Scientist: The binder covers a largely nonpolar patch of bovine mitochondrial thioredoxin, made of the active-site loop with its exposed tryptophan, neighbouring loops and a short helix.

The target sequence is: TTFNIQDGPDFQDRVVNSETPVVVDFHAQWCGPCKILGPRLEKVVAKQHGKVVMAKVDIDDHTDLALEYEVSAVPTVLAMKNGDVVDKFVGIKDEDQLEAFLKKLIG

The starting design, a 67-residue minibinder, is: EPHLSEKERKKVALFLAKLYKKYGIKDEDKLREYLRFMMGDYASDENIERILEYLREYVEEYEKERQ

A model of the two together, with the target as the first chain:
């Protein structure tokens, strides 16, 4: 499942308080690599049978949230479990790298 | 090469201005490298230099407000 964050309370509810691990994709429309990573990550997340969900955060709409999580570049992906950031990467990864990233998160 | 509208160029510059306000990042040579990393095919010299022009204006206005 993939969803776009609407505001701070939405992020708190659907990411911080999530019972399922969440990958958070910080992106922007002016970010070329984001247009490649986003669909690729969505595809890999869909293969996980609901064991992980994907939240998308547009940094132009939610700049304060991005800065709170120390996101200073796009694309940045955070792996979050139980409200904590447990892993992070910046830039594009291929499907095999994304699968490995998610496997570590899911366990 | 992909084109960015002036509105989109301003959005990039506003993001960089917020980084400047929070972290003090203003070295333009480093910012050019950063933009090339983040923008991919949008990272033409024209786009980057226009973005830095807007950034300069925003930083100058911020500094005036602080004095």
């Amino acid at each position: 499942t993939t969803f776009n964050i609407q505001d701070g309370p939405d992020f708190q509810d659907r990411v911080v308080n999530s019972e399922t691990p969440v990958v958070v994709d910080f992106h922007a429309q002016w970010c070329g690599p984001c247009k490649i990573l986003g669909p690729r990550l969505e595809k890999v997340v869909a293969k996980q049978h609901g064991k992980v969900v994907m939240a998308k955060v547009d940094i132009d709409d939610h700049t304060d949230l991005a800065l709170e999580y120390e996101v200073s570049a796009v694309p940045t992906v955070l792996a979050m479990k139980n409200g904590d950031v447990v892993d992070k990467f910046v830039g594009i990864k291929d499907e095999d790298q994304l699968e490995a990233f998610l496997k570590k998160l899911i366990g | 090469e992909p084109h960015l509208s002036e509105k989109e160029r301003k959005k990039v510059a506003l993001f960089l201005a917020k980084l400047y306000k929070k972290y003090g990042i203003k070295d333009e040579d480093k910012l050019r490298e950063y933009l090339r990393f983040m923008m991919g095919d949008y990272a033409s010299d024209e786009n980057i230099e226009r973005i830095l022009e807007y950034l300069r204006e925003y930083v100058e206005e911020y500094e005036k407000e602080r004095q």

How do they meet?

Colleague: The binder's first helix lies across target Trp30, Ile59, Thr63 and Leu67, and its second meets target Trp30, Gly32, Ser72 to Val74, and Val90. These structures are computed, and every effect on binding is a model's judgement of the interface, not a measurement.

Scientist: What does Val12→Met/Phe15→Ala/Leu19→Gln do in the binder's first helix?

Colleague: It is predicted to be neutral, so the starting design stays. The original side chains cover target Trp30, Ile59 and Ser72. The candidate cannot be placed reliably, so contacts don't explain why losing an aromatic ring is tolerated.

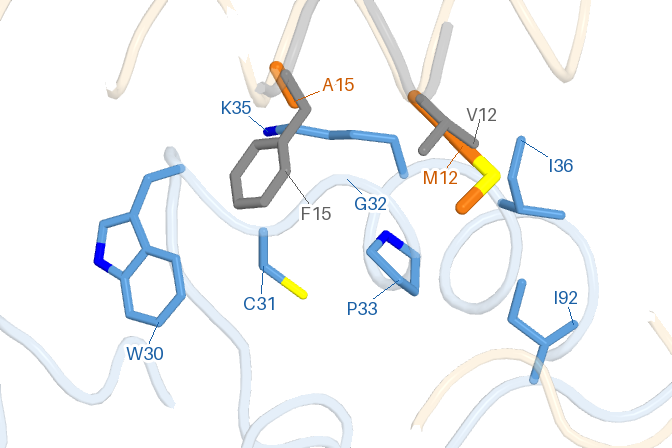
Phe15→Ala and Val12→Met are shown with target Trp30, Pro33 and Ile36, the old binder overlaid on the new placement, with old side chains gray, new ones orange and target residues blue. These views use one predicted model apiece and draw its polar contacts as dashes; the text follows the consensus of the predictions, so the two can differ.

Scientist: And Val12→Leu/Phe15→Trp/Tyr42→Gln?

Colleague: Predicted binding is about the same, and nothing is kept. Leu12 still touches target Trp30, and the larger Trp15 adds target Thr63 and Ala73. However, Gln42 only grazes target Gly32 and Lys35, where the tyrosine rests, so gains and losses may cancel.

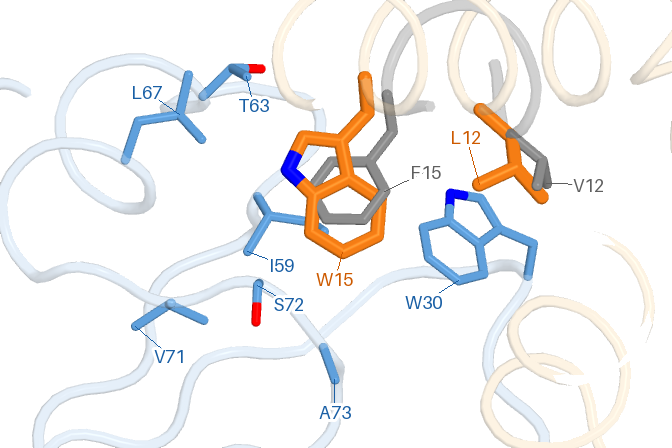
Phe15→Trp and Val12→Leu appear with target Trp30, Ile59, Thr63 and Ala73.

Scientist: What about Val12→Leu/Lys22→Leu?

Colleague: That candidate is less likely to bind, by the model. Binder Lys22 lies against target Leu67 and hydrogen-bonds to its backbone, a bond no leucine side chain can make. Since Leu12 also appears in a neutral candidate, suspicion falls on Leu22, though the new contacts are uncertain.

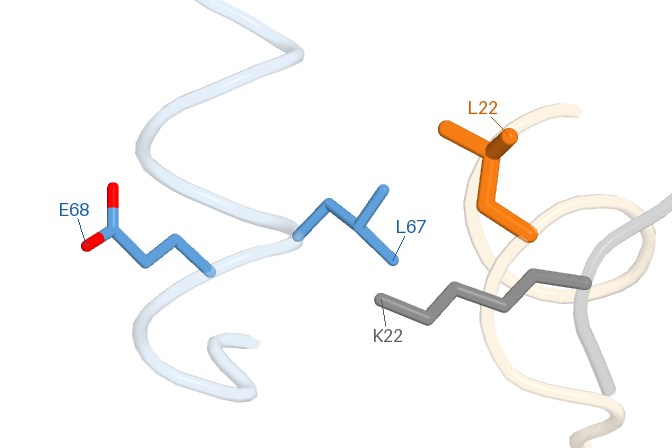
Lys22→Leu is drawn beside target Leu67 and Glu68.

Scientist: How does Leu19→Phe/Lys22→Leu fare?

Colleague: Predicted binding is weaker, with no dependable placement. Phenylalanine adds bulk where binder Leu19 meets target Ser72, and the lysine is again removed. Either could contribute.

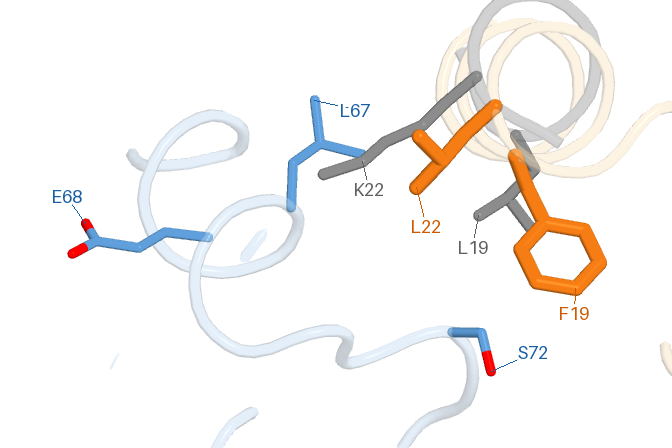
Leu19→Phe and Lys22→Leu are shown with target Leu67, Glu68 and Ser72.

Scientist: And His3→Leu/Lys18→Gln/Tyr23→Phe?

Colleague: The set is predicted to be deleterious. In the starting binder, His3 makes no lasting contact, Lys18 rests on target Thr63, and Tyr23 skims target Leu67 and Glu70. The new arrangement is too uncertain to reveal a cause.

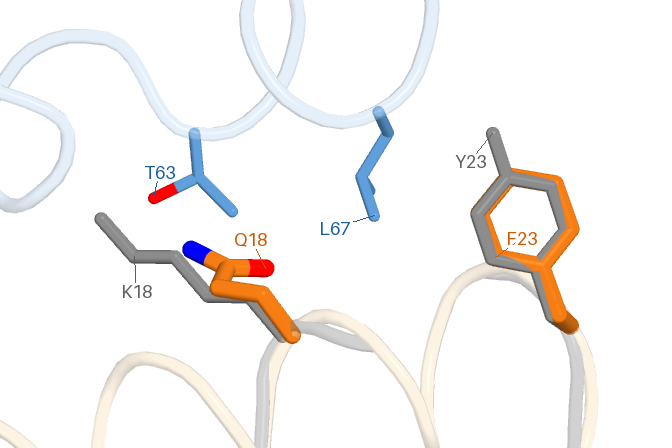
Lys18→Gln and Tyr23→Phe appear with target Thr63 and Leu67, the old binder overlaid on the new placement.

Scientist: What happens with Tyr34→Asn/Met39→Leu, in the second helix?

Colleague: Predicted binding is far stronger, making this the best design so far. Asn34 keeps the hydrogen bond to the backbone of target Ser72 but gives up the tyrosine's contact with Ala73. Leu39, like the methionine, lies on target Trp30 and bonds backbone to backbone with Gly32.

Elsewhere, binder Lys18 gains a salt bridge to target Asp64, and Lys18 and Leu19 reach target Leu67, while binder Phe15 leaves target Trp30 and binder Lys22 loses its hydrogen bond. A compact polar group and a less flexible hydrophobe may seat the helices better, but neither substitution can be credited alone.

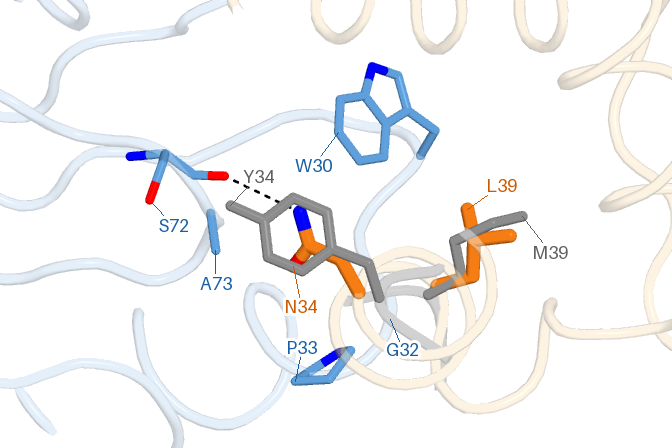
Tyr34→Asn and Met39→Leu are shown with target Trp30, Gly32, Ser72 and Ala73.

Scientist: Building on that, what does Lys11→Phe/Met38→Tyr do?

Colleague: By the model, it is far less likely to bind. Binder Lys11 sits against target Asp60, while Met38 fits among target Trp30, Ala73 and Val74. No reliable arrangement emerges, but phenylalanine may suit an acidic neighbour poorly, and a rigid tyrosine may crowd the methionine's niche.

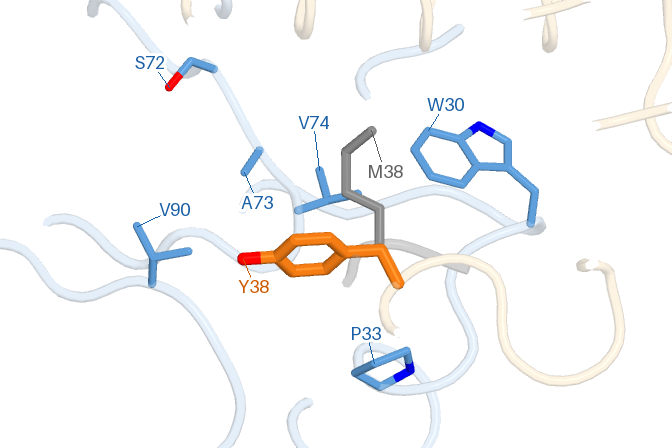
Met38→Tyr is drawn with target Trp30, Ala73 and Val74.

Scientist: And Phe15→Ser/Asn34→Leu/Gly40→Tyr?

Colleague: This is predicted to be strongly deleterious. Ser15 trades packing against target Ile59 and Ser72 for a hydrogen bond to Asp60. Leu34 touches target Ala73 but cannot bond to Ser72, and Tyr40, in a loop, reaches target Gly32, Pro33 and Ile36. The binder shifts and loses its salt bridge to target Asp64, so the new contacts apparently fail to replace the old.

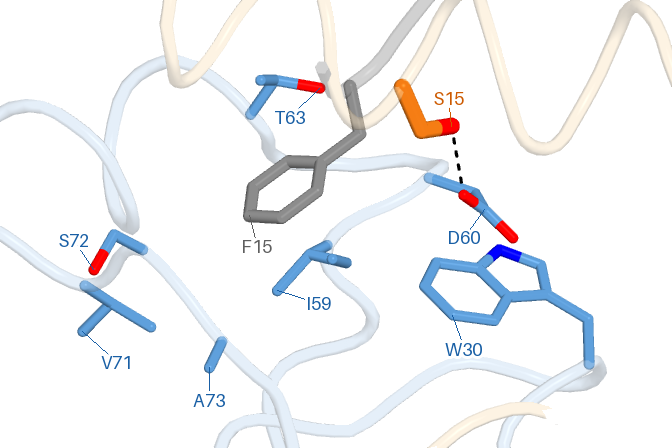
Phe15→Ser appears with target Ile59, Asp60 and Ser72.

Scientist: What of Lys11→Tyr/Lys22→Val/Phe37→Trp?

Colleague: Predicted binding is much weaker, and the binder's position is unresolved. Its Phe37 lies against target Ala73, Pro75, Val90 and Gly91, where tryptophan may be too large. Removing the lysines near target Asp60 and Leu67 could also matter.

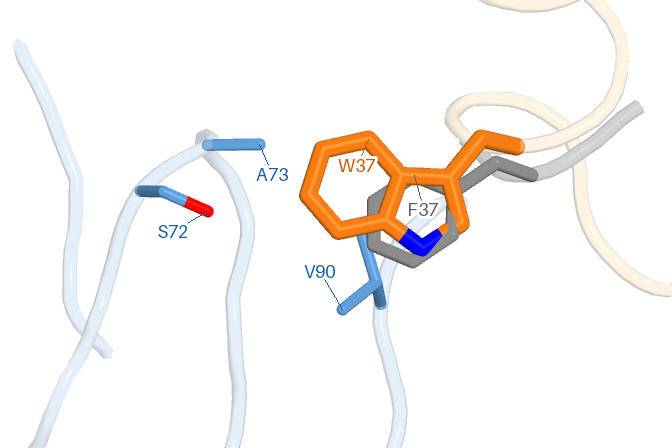
Phe37→Trp is shown with target Ser72, Ala73 and Val90, the old binder overlaid on the new placement.

Scientist: How about Val12→Ala/Asn47→Asp?

Colleague: The pair is predicted to be neutral and is not kept. Ala12 still touches target Trp30, now joined by binder Glu8 and Phe15, while a few other contacts drop away. Position 47, in the binder's third helix, makes no lasting contact either way.

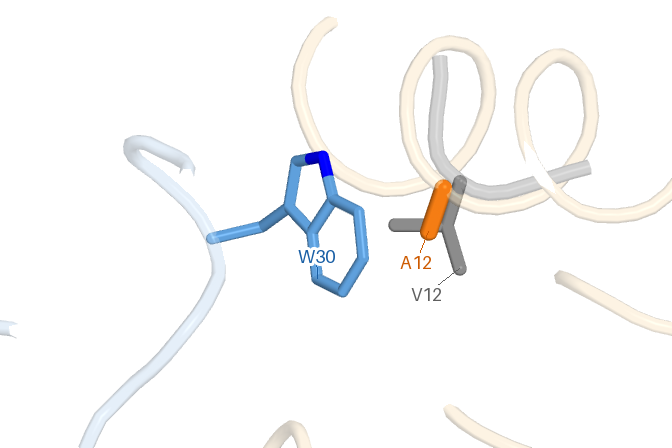
Val12→Ala is drawn beside target Trp30.

Scientist: And Lys18→Gln/Tyr42→Glu?

Colleague: It is about as likely to bind, by the model, so the best design so far stands. Gln18 retains target Thr63 and Leu67 without the salt bridge to Asp64. Glu42 gives up the tyrosine's hold on target Trp30, Gly32 and Lys35. Neither the bridge nor that ring seems essential.

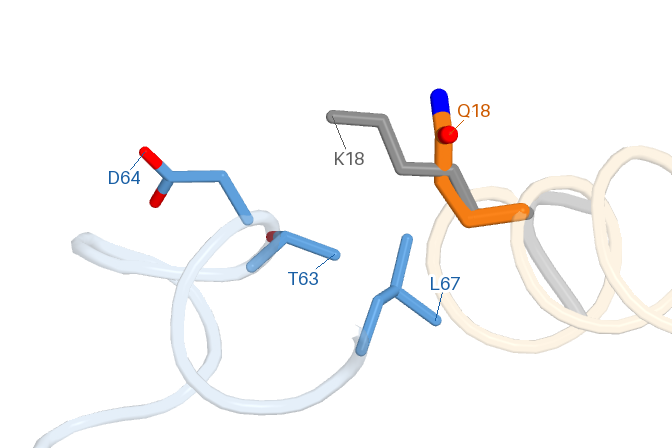
Lys18→Gln appears with target Thr63, Asp64 and Leu67.

Scientist: What does Val12→Ala/Lys22→Arg/Tyr23→Phe give?

Colleague: Slightly stronger predicted binding, and all three carry forward. Arg22 rests on target Leu67, which the lysine by now only brushes, while Phe23 forfeits the tyrosine's hydrogen bond to that residue's backbone. Binder Phe15 again joins Ala12 on target Trp30, perhaps because alanine leaves room.

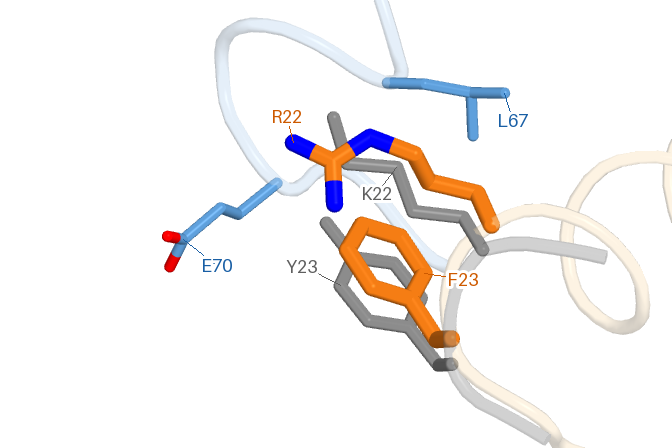
Lys22→Arg and Tyr23→Phe are shown with target Leu67 and Glu70.

Scientist: And Pro2→His/Lys18→Gln/Ser44→Thr on top of those?

Colleague: That is predicted to be slightly beneficial, and becomes the best design so far. Gln18 keeps only target Thr63, losing Asp64 and Leu67, while binder Phe23 settles onto that leucine. Binder loop positions 2 and 44 have no persistent partner, so the contacts don't clearly explain the gain.

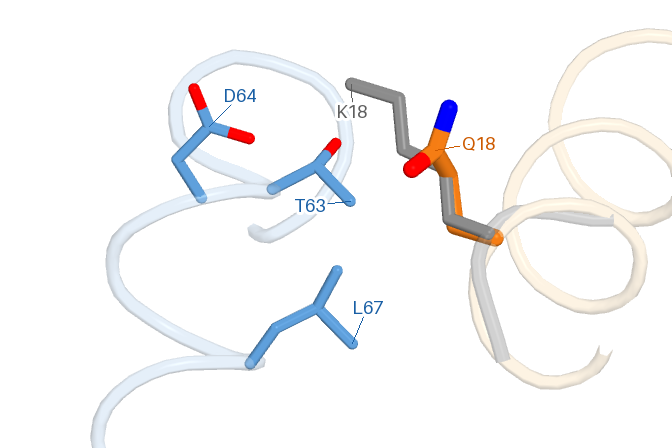
Lys18→Gln is drawn with target Thr63, Asp64 and Leu67.

Scientist: What about Lys7→Glu/Leu14→Arg/Ile48→Val?

Colleague: Predicted binding is essentially unchanged, and the candidate is set aside. None of these positions steadily touches the target, before or after. Binder Arg22 gains a salt bridge to target Asp64, without evident benefit.

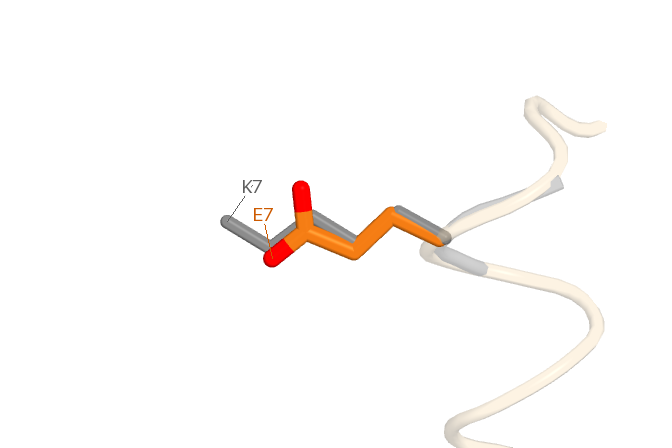
Lys7→Glu is shown with no target residue near enough to draw.

Scientist: And Leu19→Glu/Phe37→Tyr/Gly40→Ile?

Colleague: The model finds it far less likely to bind, and cannot settle its position. Glu19 puts a charge where leucine meets target Ser72, Tyr37 adds a hydroxyl near nonpolar target Ala73 and Val90, and Ile40 adds bulk near target Pro33. Buried polar groups or crowding could be responsible.

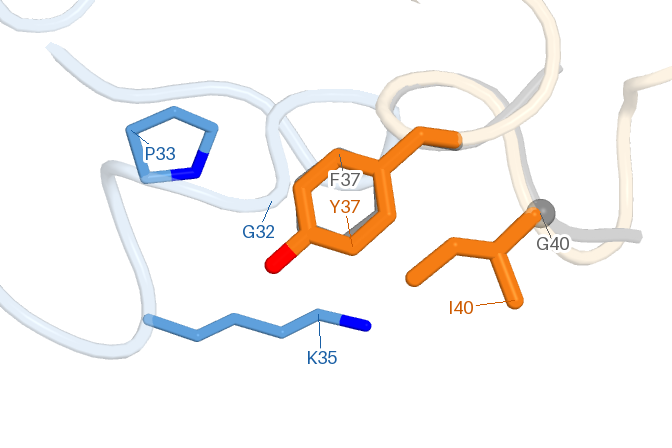
Phe37→Tyr and Gly40→Ile appear with target Gly32, Pro33 and Lys35, the old binder overlaid on the new placement.

Scientist: Which design is best overall?

Colleague: The one carrying Pro2→His/Val12→Ala/Lys18→Gln/Lys22→Arg/Tyr23→Phe/Tyr34→Asn/Met39→Leu/Ser44→Thr. Its predicted binding is far stronger than the starting design's, and its interface is modelled with confidence.

Its sequence is: EHHLSEKERKKAALFLAQLYKRFGIKDEDKLRENLRFMLGDYATDENIERILEYLREYVEEYEKERQ

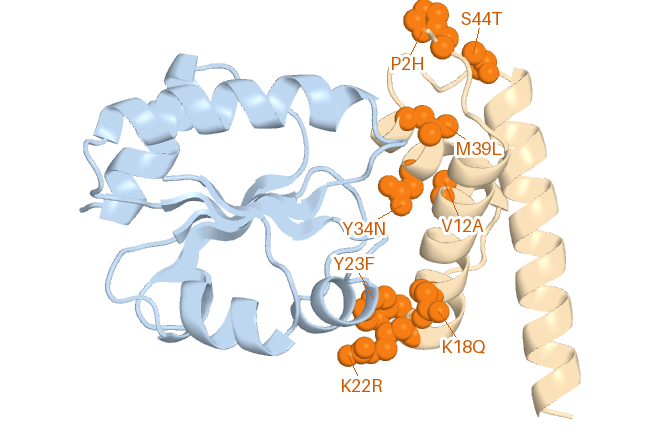
The final complex shows the target in pale blue and the binder in pale orange, with side chains that differ from the start as orange spheres.

Scientist: So what does this target want from a binder?

Colleague: The predictions favor nonpolar cover for target Trp30, from binder Ala12, Phe15, Met38 and Leu39, with the backbones of the last two bonding to target Gly32. The largest gain pairs Leu39 with a small polar Asn34 that bonds to the backbone of target Ser72. Binder Phe37 covers target Ala73 and Val90, Leu19 meets target Ser72, and Arg22 and Phe23 rest on target Leu67. A salt bridge to target Asp64 appears optional.

They disfavor candidates with bulkier rings at binder positions 37 or 38, aromatics at 11, leucine or valine at 22, or large residues replacing Gly40. Each of those comes with other substitutions, so the individual warnings remain inferences.